A nanobody against a Pseudomonas DUF6957 family protein

The binder covered a surface built from a short strand, several loops, an aromatic C-terminal tail and a few helical residues. That surface belonged to the target, a DUF6957 family protein from Pseudomonas, and the binder was a nanobody (VHH) of 126 residues. Every structure and outcome described here was computed, and none was measured.

Target sequence: MSVGYLLNASAISGMDKFKSLARVAAGSCPEEDRLPASVLSDSQLITRAQQLFPDKPYCLVRDWVLVDVDDHESLLLPEGVKPRVVFAGKVVDDKAERFHRPRWLRSSFEVSFVEDCFFESMNTVYVLAGGGARASCGWIILNGSFW

Starting design: QVQLVESGGGLVQPGGSLRLSCAASGFTIDDYYVRQVGWFRQAPGQGLEAVAAIRRDDGNTYYADSVKGRFTISRDNSKNTLYLQMNSLRAEDTAVYYCAAIVSYRPPSDDVLGYWGQGTLVTVSS

Numbering runs sequentially along each chain and follows no antibody scheme. At the start, the binder's CDR3 lay along target R103 to R106, while CDR1, CDR2 and part of the framework met the target's tail around F146 and W147. Each candidate was made from, and compared with, the best design up to that point, called the working design.

1. Replacing R with Y at position 55 and D with S at position 111 left the rank about the same. In CDR2, R55 had rested against target W147, whereas the tyrosine only grazed target S145. In CDR3, D111 had contacted target S107 and hydrogen-bonded to S108 and Y126; the serine kept the Y126 bond and leaned on target F99. The pose also shifted, making the two effects hard to separate, and neither replacement was kept.

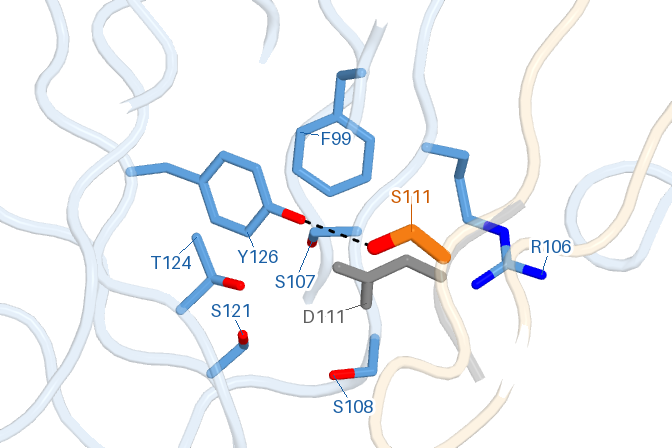
D to S at position 111 near target F99, S108 and Y126, with the old side chain gray, the new one orange and target residues blue. The close-ups each come from a single predicted structure, whose polar contacts are dashed; a bond that most other predictions lack is treated as absent in the text.

2. D to H at position 110 was expected neither to help nor to hurt. The backbone of this CDR3 aspartate had hydrogen-bonded to target R106, which the histidine scarcely reached. That bond seemed dispensable in this setting, and the starting sequence remained the working design.

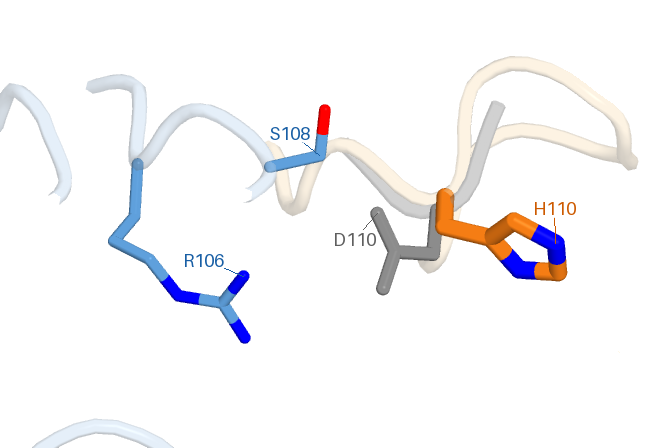
D to H at position 110, beside target R106 and S108.

3. G to M at position 114 was predicted to destabilize the complex. The CDR3 glycine had formed backbone-to-backbone hydrogen bonds with target R103 and W104, and with methionine the binder could not be placed reliably. Such close pairing of main chains probably left little room for a long side chain. Glycine stayed.

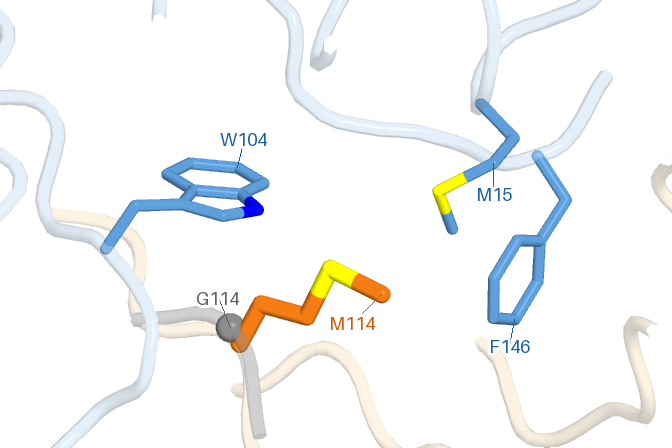
G to M at position 114, with target M15, W104 and F146.

4. With L to P at position 113, the candidate ranked far lower and was dropped. The leucine had nestled among target F99, P102 and L105, but the proline version gave no trustworthy pose. Proline offers less hydrophobic reach and constrains the backbone, so it may have spoiled both this packing and the strand pairing on either side.

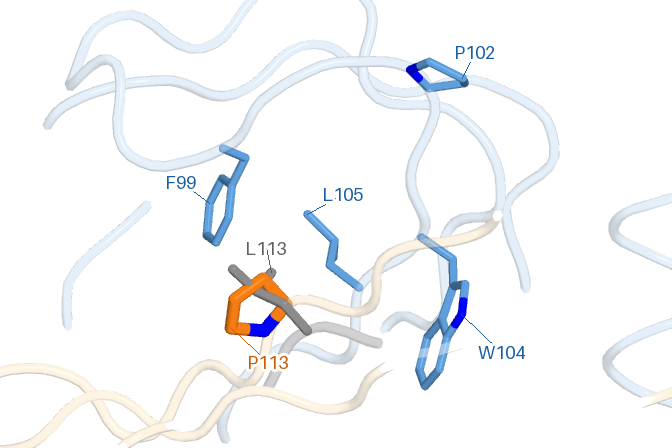
L to P at position 113, among target F99, P102 and L105.

5. The combination of R to W at position 55 and V to M at position 112 was about level by the score. Methionine reproduced the valine's packing against target W104 and R106 and its backbone pairing with R106. Tryptophan gave up the arginine's contact with target W147 and merely brushed S145. A salt bridge appeared between binder D110 and target R106 while other contacts lapsed, and the working design stood.

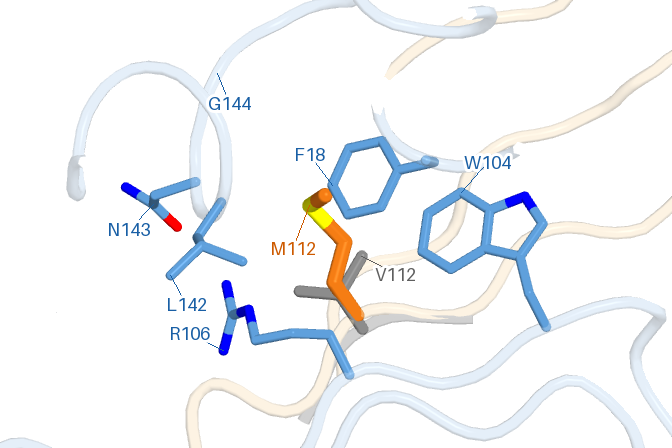
V to M at position 112, near target W104, R106 and N143.

6. V to L at position 112 was predicted to strengthen binding. Leucine preserved the valine's contacts with target W104 and R106, including the backbone bond, and also reached N143. Binder F40, A100 and I102 gained contact with target W147, although a few contacts elsewhere were lost. Leucine branches farther from the backbone than valine, which may have filled this site more fully. The candidate became the working design.

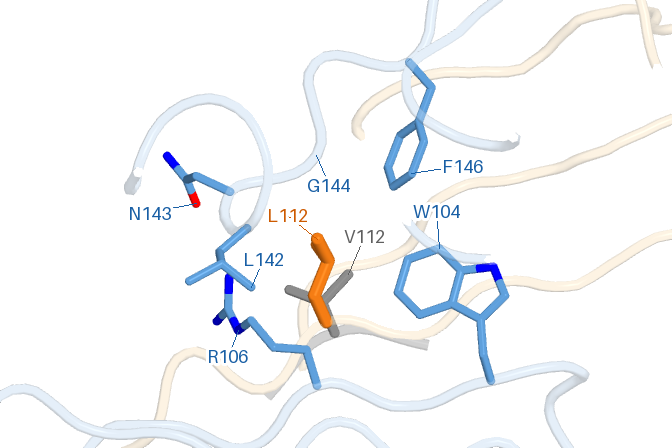
V to L at position 112, with target W104, R106, N143 and F146.

7. A to Y at position 100 ranked higher and was carried forward. At the base of CDR3, the alanine had touched target W147; the tyrosine lay against F146 and hydrogen-bonded to W147. The backbones of binder W116 and G117 gained bonds to target R103, while several other binder residues lost their packing with W147. A large ring with a polar tip plausibly suited the target's aromatic tail.

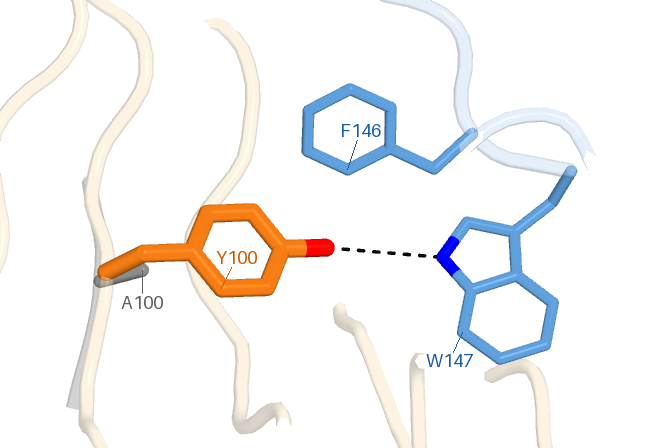
A to Y at position 100, beside target F146 and W147.

8. The candidate with R to S at position 35 was inferior by the score. This CDR1 arginine had hydrogen-bonded to target N143 while sitting near the like charge of target R106. Serine made no lasting contact. Removing the possible repulsion was evidently not enough to bring a gain, and the replacement was set aside.

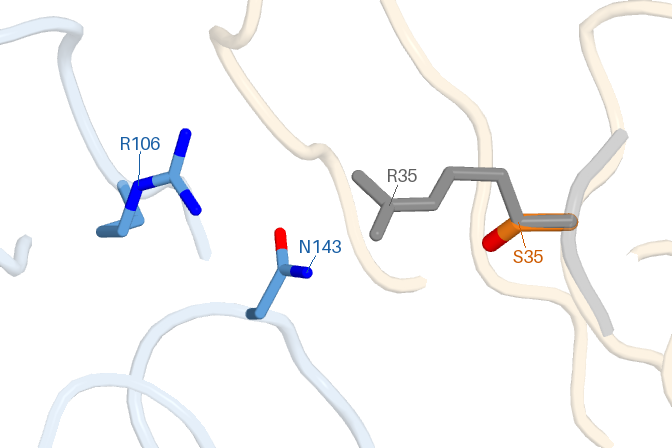
R to S at position 35, with target R106 and N143.

9. Together, L to D at position 113 and Y to R at position 115 were predicted to weaken binding greatly. L113 had occupied the patch of target F99, P102 and L105, and Y115 had touched target P102 and bonded to the backbone of F99. No dependable pose emerged afterward. A carboxylate in that nonpolar patch was a likely liability, but the arginine could have contributed too, and both were discarded.

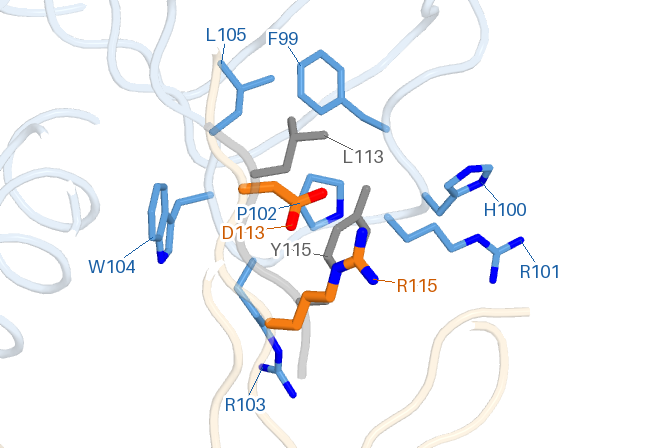
L to D at position 113 and Y to R at position 115, along target F99 to L105.

10. Y to I at position 100, paired with Y to W at position 115, ranked much lower and was not retained. Isoleucine lost the tyrosine's contacts with target F146 and W147 and only skimmed M15. Tryptophan spread over target F99, R101 and P102, exchanging the bond to the F99 backbone for bonds to those of H100 and R101. Losing the ring at position 100 may have mattered, though the pairing left the blame unresolved.

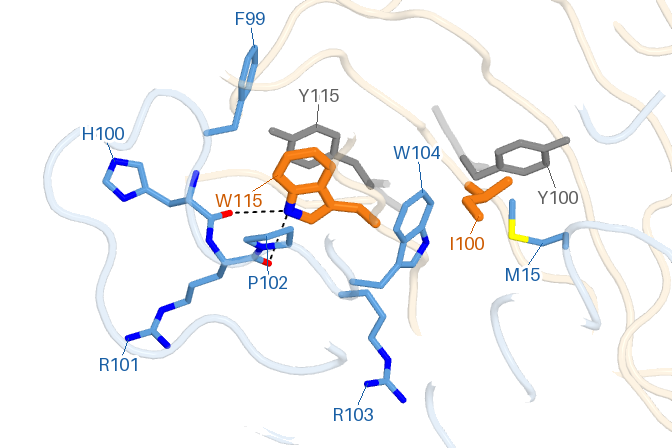
Y to W at position 115 and Y to I at position 100, with target M15 and F99 to W104.

11. R to S at position 35 with S to T at position 109 was expected to hurt. S35 again lacked the arginine's bond to target N143. In CDR3, S109 had rested on target N123, whereas threonine had only glancing contact with target S108 and F109. Because the replacement at position 35 had already ranked lower alone, the threonine's own effect remained unclear. Neither was adopted.

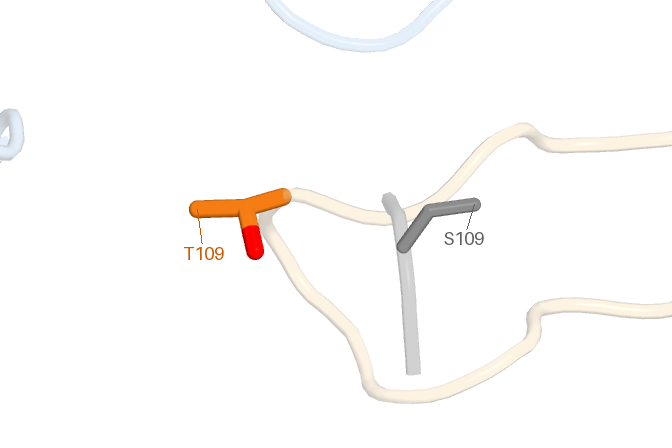
S to T at position 109, with the old binder laid onto the new pose and no target residue close enough to draw.

12. D to L at position 111 was predicted to destabilize the complex severely. Leucine lay against target F99 and S107 but could not make the aspartate's hydrogen bonds to S108 and Y126. Binder Y100 also lost contact with target F146. The serine in candidate 1 had kept the Y126 bond without a drop in rank, which suggested that hydrogen bonding mattered more here than charge. Aspartate stayed.

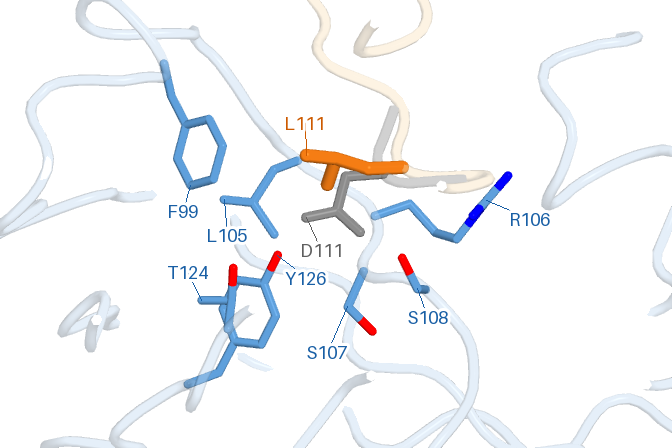
D to L at position 111, among target F99, S107, S108 and Y126.

13. A candidate carrying R to V at position 35 and Y to L at position 105 was superior by the score, and both replacements entered the working design. Valine made no persistent contact, shedding both the bond to target N143 and the like charge near R106. In CDR3, leucine covered target R98 and F99 as tyrosine had, and binder D110 and D111 gained packing against target S108. Neither replacement could be credited alone, and the contacts at position 35 did not distinguish valine from the earlier serine.

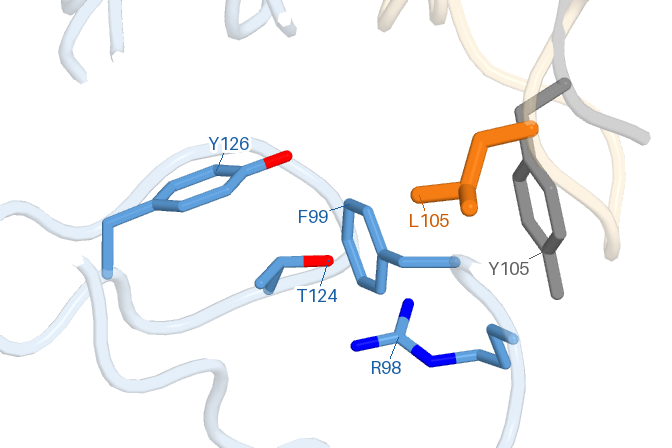
Y to L at position 105, near target R98, F99, T124 and Y126.

14. V to L at position 37 left predicted binding essentially unchanged. Neither side chain at this CDR1 position held a steady contact with the target, consistent with a conservative change outside the interface. The working design kept its valine.

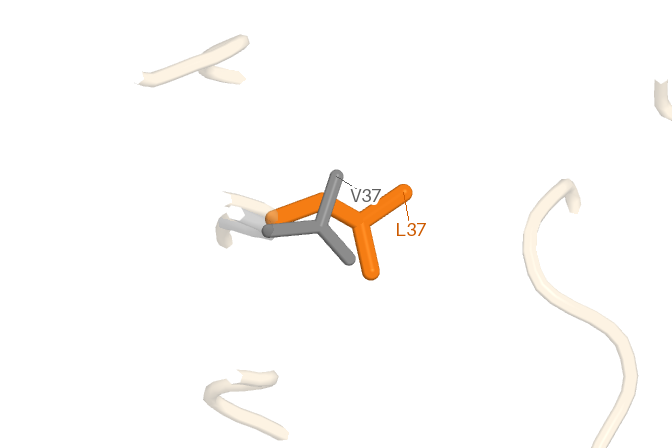
V to L at position 37, with no target residue near enough to show.

15. D to Q at position 110 ranked lower and was left behind. Glutamine retained the backbone hydrogen bond to target R106 but lost the aspartate's packing against S108. That recently gained contact may have favored the shorter residue, since histidine had been tolerated in an earlier design that lacked it.

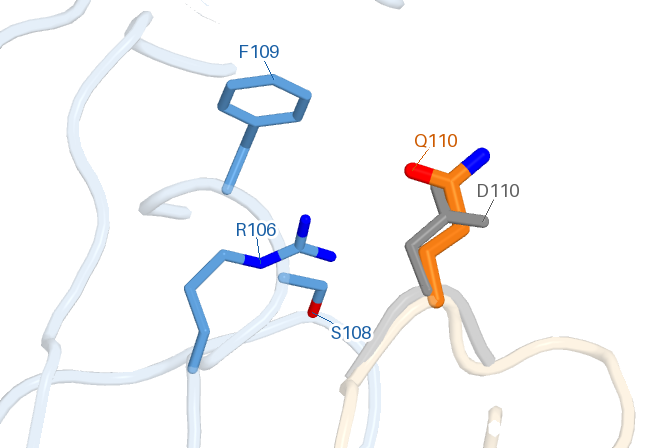
D to Q at position 110, beside target R106, S108 and F109.

16. The reversion of Y to A at position 100 was predicted to weaken binding. In the working design the tyrosine lay against target F146, whereas alanine found no stable partner. Binder R55 lost its bond to the backbone of target W147, and binder W116 lost a bond to target R103 and packing against W104. The ring appeared to support the surrounding interface, and it was retained.

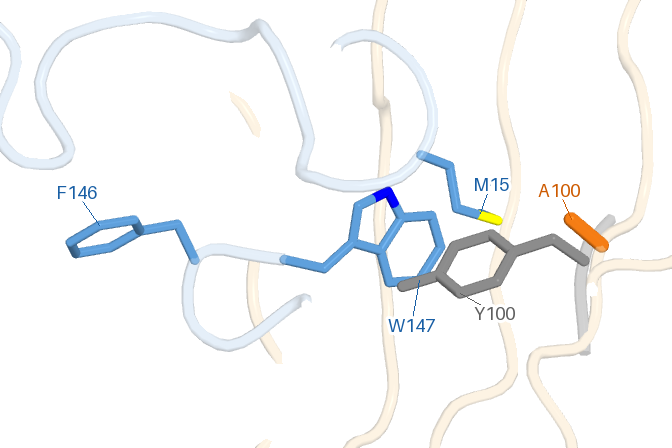
Y to A at position 100, with target M15, F146 and W147.

17. After Q to S at position 36, the rank was about the same. By this stage the CDR1 glutamine only brushed target S145, F146 and W147, so there was probably little to lose when serine made no regular contact. The bond from binder R55 to target W147 also lapsed. The replacement was not carried forward.

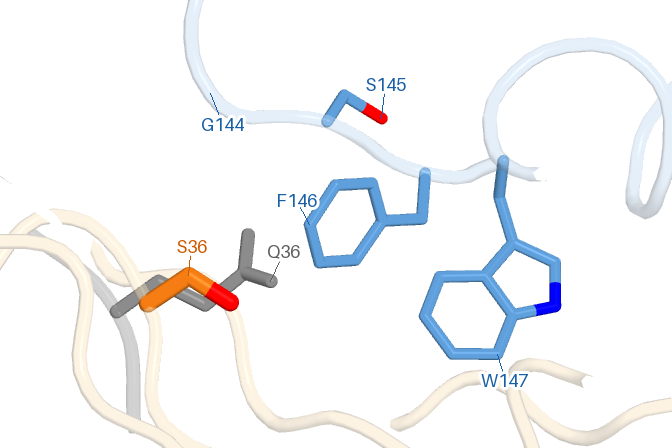
Q to S at position 36, near target G144 to W147.

The best design overall was candidate 13, which combined R to V at position 35, A to Y at position 100, Y to L at position 105 and V to L at position 112. It ranked far higher than the start, and its interface was predicted with confidence.

Final design: QVQLVESGGGLVQPGGSLRLSCAASGFTIDDYYVVQVGWFRQAPGQGLEAVAAIRRDDGNTYYADSVKGRFTISRDNSKNTLYLQMNSLRAEDTAVYYCYAIVSLRPPSDDLLGYWGQGTLVTVSS

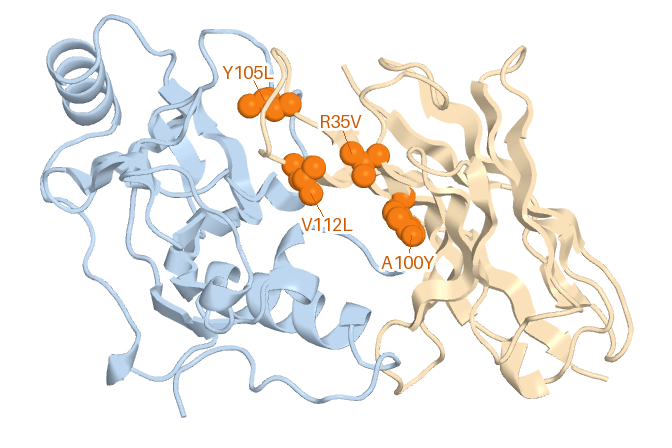
The whole final complex, with the target pale blue, the binder pale orange and the side chains that differ from the start as orange spheres.

For this target, the predictions favored a CDR3 that paired its backbone with the strand from R103 to R106. On the binder, that meant leucine at 112 against target W104, leucine at 113 in the patch of target F99, P102 and L105, and glycine at 114. They also favored a small hydrogen-bonding side chain at 111 facing target Y126, and tyrosine at 100 against target F146. Binder Y115 rested on target P102 but was never varied alone, and valine at 35 and leucine at 105 were supported only as a pair.

Binder positions 36, 37 and 55 tolerated the replacements tried. The predictions argued against methionine at 114, proline at 113, leucine at 111, glutamine at 110, alanine at 100 and serine at 35. They also strongly disfavored charged residues placed together at 113 and 115, and isoleucine at 100 combined with tryptophan at 115.